Interviewer: The target is glutathione peroxidase from Pseudomonadaceae: MSENLLSIPCTTIKGEQKTLADFAGKAVLVVNTASKCGFTPQYKGLEKLWQDYKDQGLVVLGFPCNQFGKQEPGDEGAISGFCELNYGVSFPLFKKIDVNGDQAHPLFVQLKKQAPGLLGSERIKWNFTKFLIGKDGKLVKRFAPLTKPEELTGEIEALLR

The starting design is an 83-residue minibinder: QLPNLKGYSKAARELQEEIDLQFEIMNPEPKEISESTRKEFHEQFLDFIKSVYEEGMISKKEYKDIVKFFNKKFKEFEKKANQ

Predicted starting complex, target first:
């Protein structure tokens, strides 16, 4: 069942229930995040992508996750405050979730199935793994943590035309 | 620090930079990170480095050098945490 990523329920960091259907017709960049990671400065690049492309139909969605090095230990208030204060994050953040294991959020279960890593491994390996969903709701590509947000502009622009 | 970065791919240099940044975050307060969390971090980050190699982003030589560099940094961090 590769369809209907947009119907999967998600909870925002403020506790509101949403689905990705709220973003229908937009390209959607989904990222598992952490506040105490060497890659945390990628928040700057993610915010820049959001600001540069939001009026062209991009949305960036951050999903805090504590599974890698325990690098997102705080509650939702602490996470939201940190992101806004230190990186000016204005794109939507969601409730902290798991991305691997028996308690993995259904969205990430589907993202991993539809875009596994190169050797077929579904498991997410570190913070700041990225998944790009096209305007038609189809998953386009998984990007490794090492791939910086600014390296995605070509893929994003191709989807927004 | 990796000796002689000349000839290393962009991905290898960026991974070294990430390792440095990671320990810049962890080294000031090493005792805040429990022994079990340090062990988990070590295993997870090595697995991540391995995945970068398996995806073809870095060469086998670069992979070996980066693992050595990471393990050296981690050993130094562990010394601080256990003082």

Where do they meet?

Designer: Two binder helices lie across a site made mostly of target loops. Helix 1 meets the target's K36 to F39 and K148, while helix 2 covers its Q67 to K70, W126 and P145. All structures and binding changes here are computed, with nothing measured.

Interviewer: What does A11Y do in binder helix 1?

Designer: It gives a predicted loss against the starting design. Alanine only grazes the target's L146, whereas tyrosine rests against it and hydrogen-bonds to the target's E151. Further contacts appear elsewhere, so the contacts alone don't explain the loss.

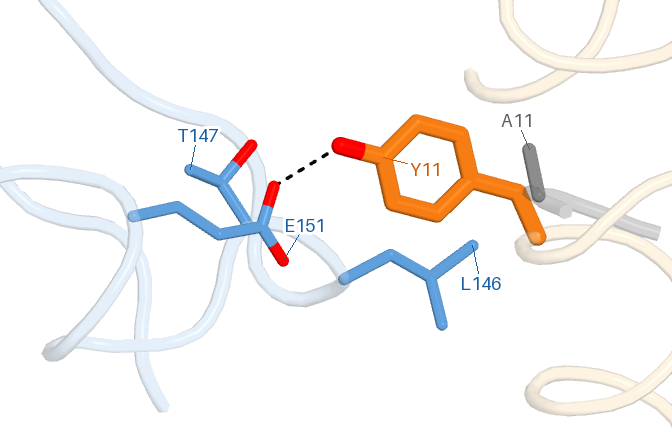
A11Y beside the target's L146, T147 and E151, with the old side chain gray, the new one orange and target residues blue. These views use one predicted model apiece and draw its polar contacts as dashes; a bond that most other predictions lack is treated as absent in the text.

Interviewer: And F41W, in helix 2?

Designer: The calculation strongly disfavors it. Phenylalanine sits against the target's G69 and W126, but tryptophan hardly meets either. Binder Q22 also loses its hydrogen bond to the target's G38 backbone, and binder E40 its salt bridge to the target's K70. The larger ring probably shifts the binder out of place.

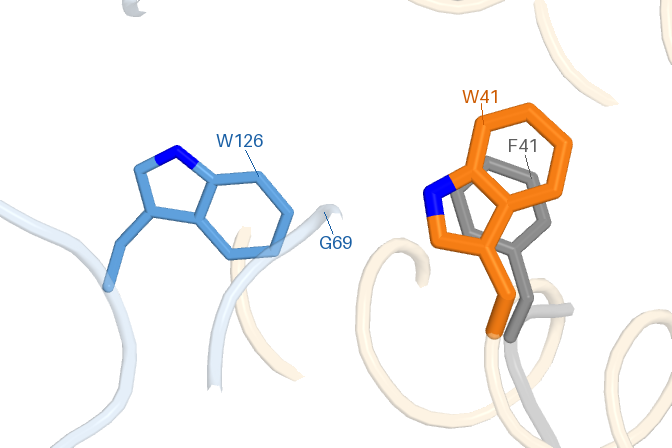
F41W near the target's G69 and W126, with the old binder laid onto the new pose.

Interviewer: How does L21D fare?

Designer: It is disfavored. Both side chains at this helix 1 position only brush the target's G38, so the contacts say little. One possible cost is bringing a charge near the interface without a partner.

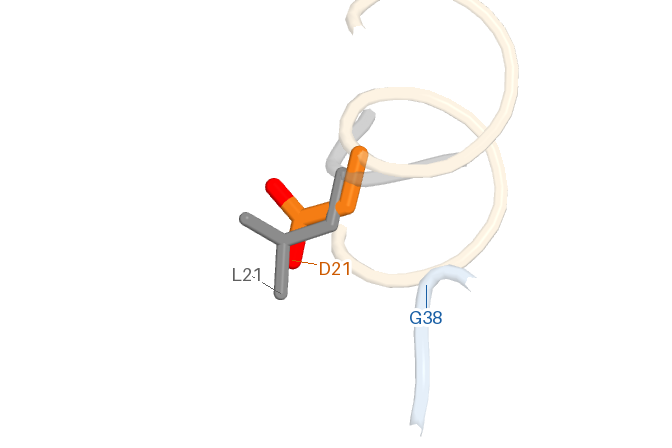
L21D beside the target's G38.

Interviewer: What about F48Y, in helix 2?

Designer: That is a predicted loss. Either ring lies against the target's F39, W126 and P145, but binder E18 loses its hydrogen bond to the target's G38 backbone. The added hydroxyl may be poorly suited to this nonpolar patch.

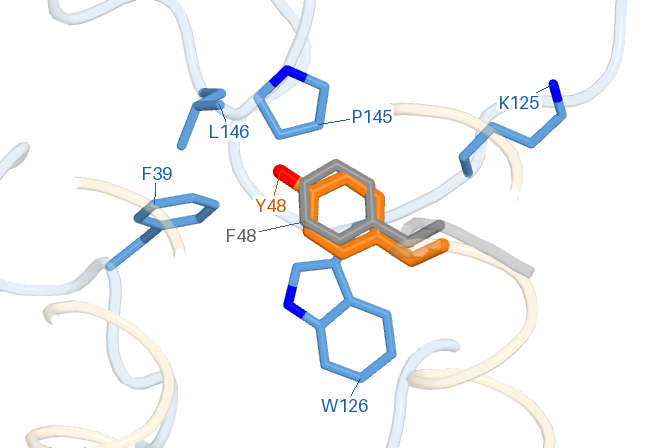
F48Y among the target's F39, K125, W126, P145 and L146.

Interviewer: What happens with Q44S?

Designer: The predicted loss is large. From helix 2, glutamine hydrogen-bonds to the backbone of the target's Q67 and G69 and leans on its W126. With serine, the binder cannot be placed reliably. Serine is probably too short to span those partners.

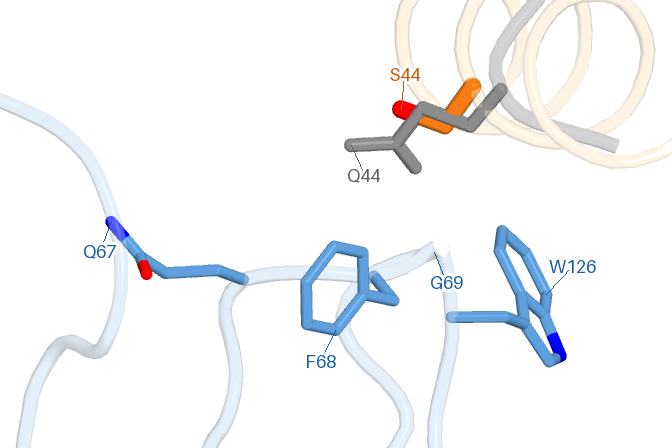
Q44S with the target's Q67, F68, G69 and W126.

Interviewer: And next door, F45I?

Designer: It is heavily disfavored by the calculation. Isoleucine still touches the target's W126, as phenylalanine does, but binder E18 trades some contact with the target's G38 and F39 for hydrogen bonds to its Q71 and W126. A branched side chain may be a poor substitute for a flat ring against tryptophan.

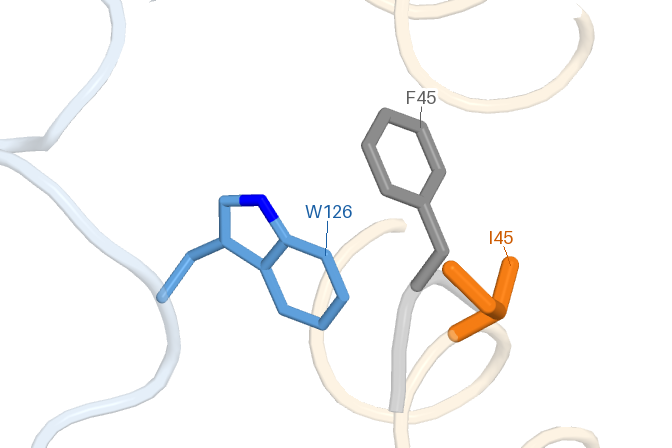
F45I beside the target's W126.

Interviewer: Back in helix 1, what does I25K do?

Designer: It brings a predicted loss. Isoleucine rests on the target's K36 and C37; lysine instead lies along its C37 and G38 and hydrogen-bonds to its T40. That bond apparently doesn't repay giving up compact hydrophobic packing, and a positive charge near the target's K36 may also cost something.

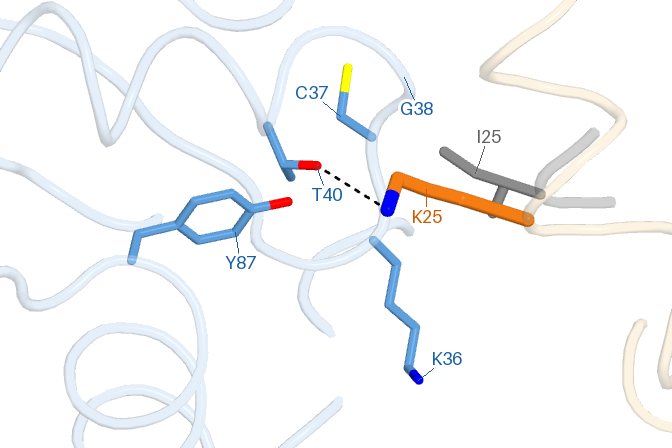
I25K with the target's K36, C37, G38, T40 and Y87.

Interviewer: How does E40R compare?

Designer: It is strongly disfavored. This helix 2 glutamate forms a salt bridge with the target's K70, while arginine finds no lasting partner. Binder E18 and Q22 also lose backbone hydrogen bonds to the target. Reversing the charge likely turns attraction into repulsion.

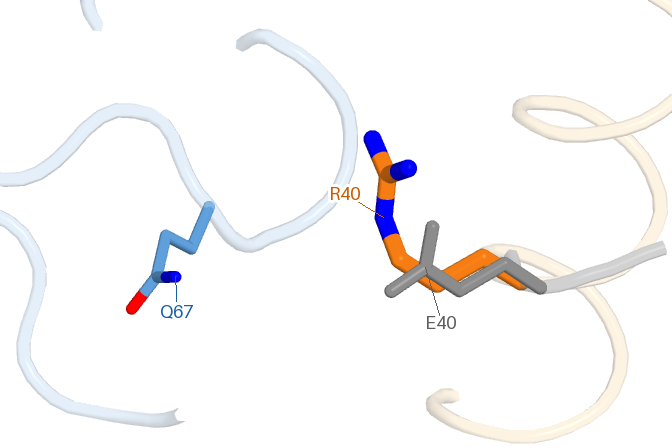
E40R near the target's Q67, with the old binder laid onto the new pose.

Interviewer: What about F41Y?

Designer: The calculation disfavors it, though less than tryptophan. Tyrosine keeps phenylalanine's packing against the target's G69 and W126, but binder Q22 loses its bond to the target's G38, and binder I25 leaves the target's C37. Both replacements suggest little room for anything larger than phenylalanine.

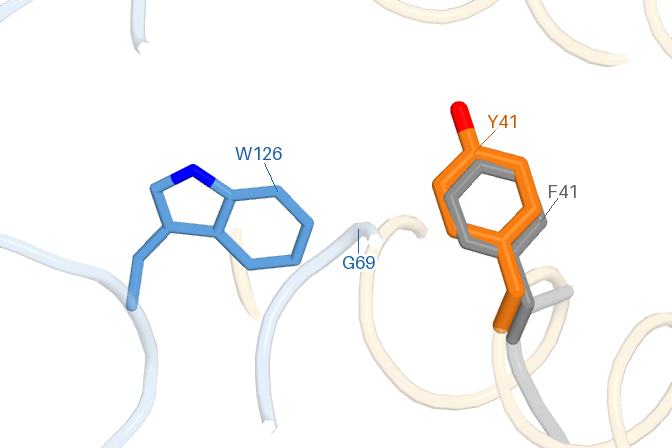
F41Y near the target's G69 and W126, with the old binder laid onto the new pose.

Interviewer: And Q44R?

Designer: A large predicted loss, so the starting design remains the best design so far. As with serine, no dependable arrangement of the complex emerges. Since shorter and longer side chains both do badly, glutamine's reach and its amide, which can donate and accept hydrogen bonds, seem to match the target backbone at Q67 and G69.

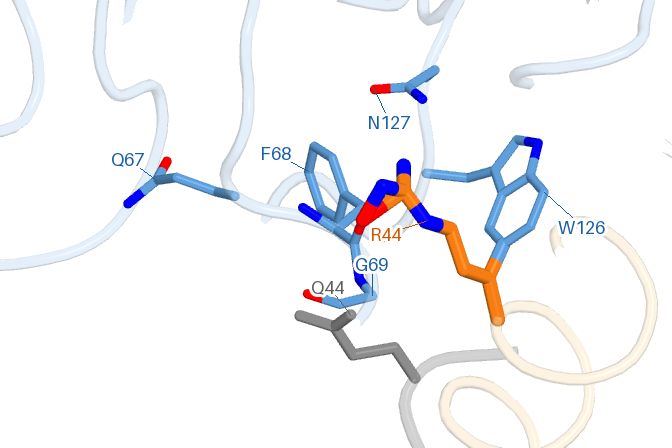
Q44R with the target's Q67, F68, G69, W126 and N127.

Interviewer: What does E14R do in helix 1?

Designer: It gives a predicted gain and becomes the best design so far. Glutamate touches the target's K148 but sits near the like charge of its E151. Arginine forms a salt bridge with E151, rests against the target's L146 and K148, and hydrogen-bonds to the L146 backbone. Binder V52 also settles against L146. These additions appear to outweigh having a positive charge close to K148.

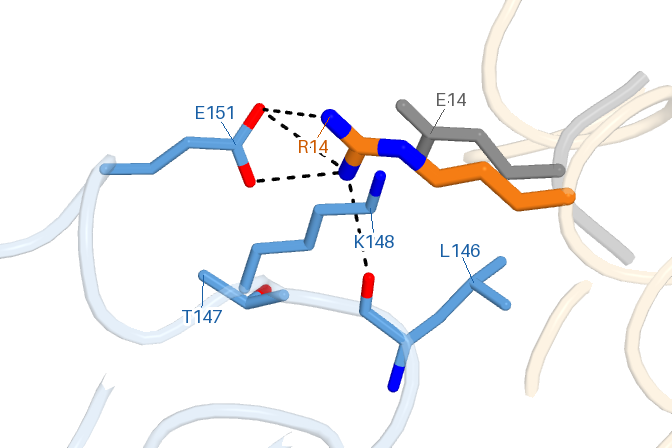
E14R with the target's L146, T147, K148 and E151.

Interviewer: With E14R carried forward, what does R13K do?

Designer: The prediction is essentially unchanged, and the replacement isn't kept. Neither side chain at this helix 1 position makes sustained contact with the target, and both are positive.

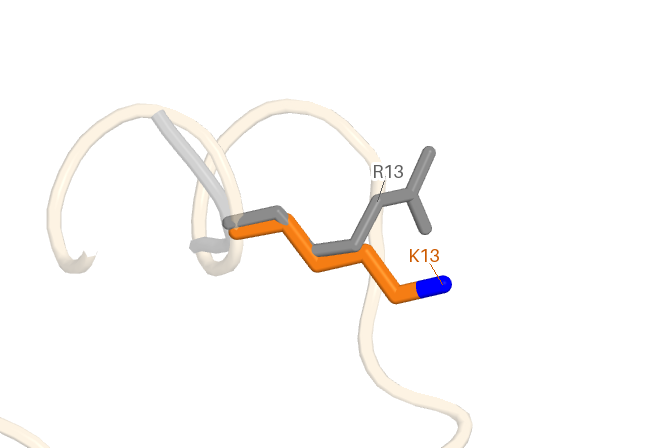
R13K, with no target residue close enough to be drawn.

Interviewer: How about E18A on the E14R design?

Designer: It is favored by the calculation, making E14R+E18A the best design so far. From helix 1, glutamate hydrogen-bonds to the backbone of the target's G38 and F39. Alanine gives up those bonds but stays against both residues. Binder L21 now reaches the target's P41, and binder S51 its K125, while a few contacts go, including binder D47's salt bridge to K125. Perhaps stripping water from the glutamate costs more than its hydrogen bonds return.

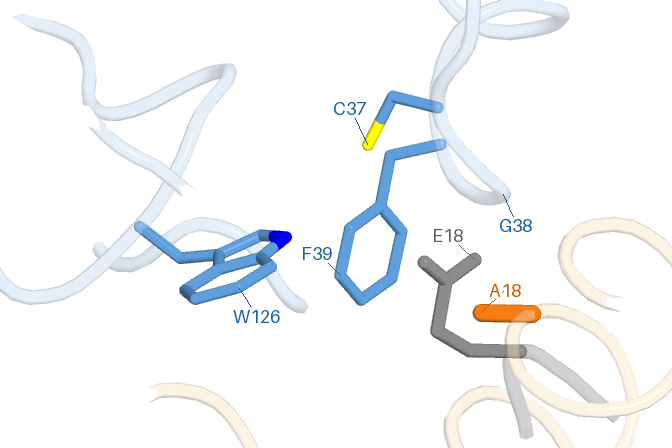
E18A with the target's C37, G38, F39 and W126.

Interviewer: And adding M57I, in a binder loop?

Designer: It comes out about level with E14R+E18A, so methionine stays. Methionine lies against the target's A144 and L146, whereas isoleucine meets its L118. One hydrophobic contact seems to stand in for another.

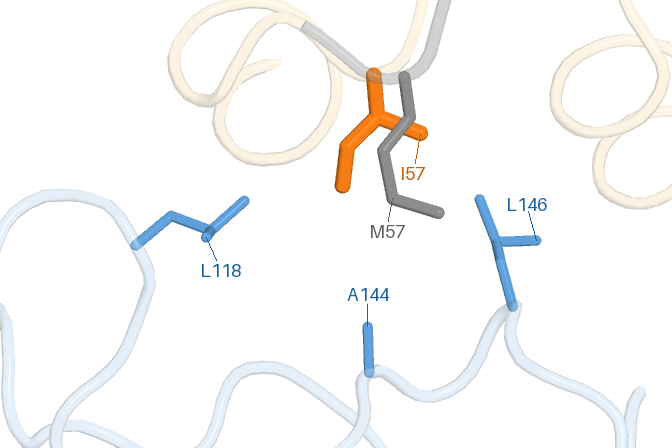
M57I with the target's L118, A144 and L146.

Interviewer: What does F48I do to E14R+E18A?

Designer: It causes a large predicted loss. Phenylalanine spans the target's F39, K125, W126 and P145; isoleucine keeps only K125 and W126. Binder F41 also comes away from the target's G69, and binder S51 from its K125. Taken with F48Y, this suggests the patch prefers a broad ring without a polar tip.

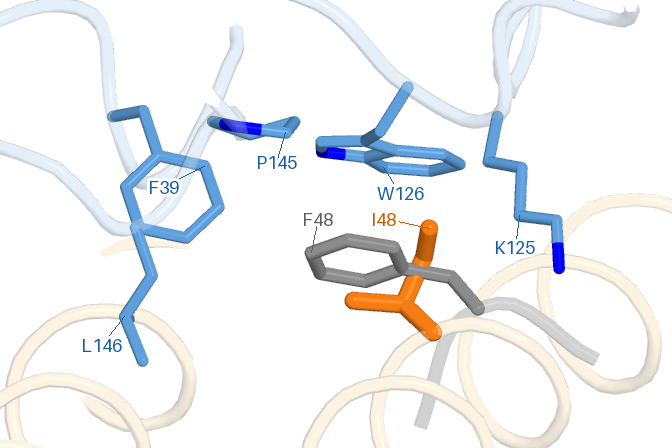
F48I among the target's F39, K125, W126, P145 and L146.

Interviewer: Which design is best overall?

Designer: E14R+E18A, with a large predicted gain over the start and a confidently modelled interface. Its sequence is: QLPNLKGYSKAARRLQEAIDLQFEIMNPEPKEISESTRKEFHEQFLDFIKSVYEEGMISKKEYKDIVKFFNKKFKEFEKKANQ

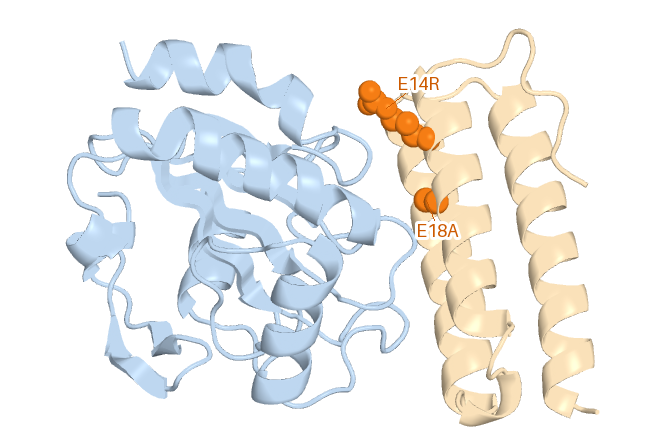
The final complex, with the target pale blue, the binder pale orange and the side chains from E14R+E18A as orange spheres.

Interviewer: So what does this target want from a binder?

Designer: The predictions favor phenylalanines at binder positions 41, 45 and 48, gathered around the target's W126, and glutamine at 44 to bond with the backbone of its Q67 and G69. They favor complementary charges too: binder E40 facing the target's K70, and binder R14 facing its E151. Along the target's K36 to P41, they prefer nonpolar binder residues, with a small alanine at 18, leucine at 21 and isoleucine at 25. Binder positions 13 and 57 each tolerate the conservative replacement tried.

On the binder, the predictions argue against enlarging the rings at 41 or 48, swapping those at 45 or 48 for isoleucine, putting serine or arginine at 44, or reversing the charge at 40. They also disfavor tyrosine at 11, aspartate at 21 and lysine at 25. An extra hydrogen bond is an unreliable guide here: A11Y and I25K each add one and are disfavored, while E18A gives up its hydrogen bonds for a predicted gain.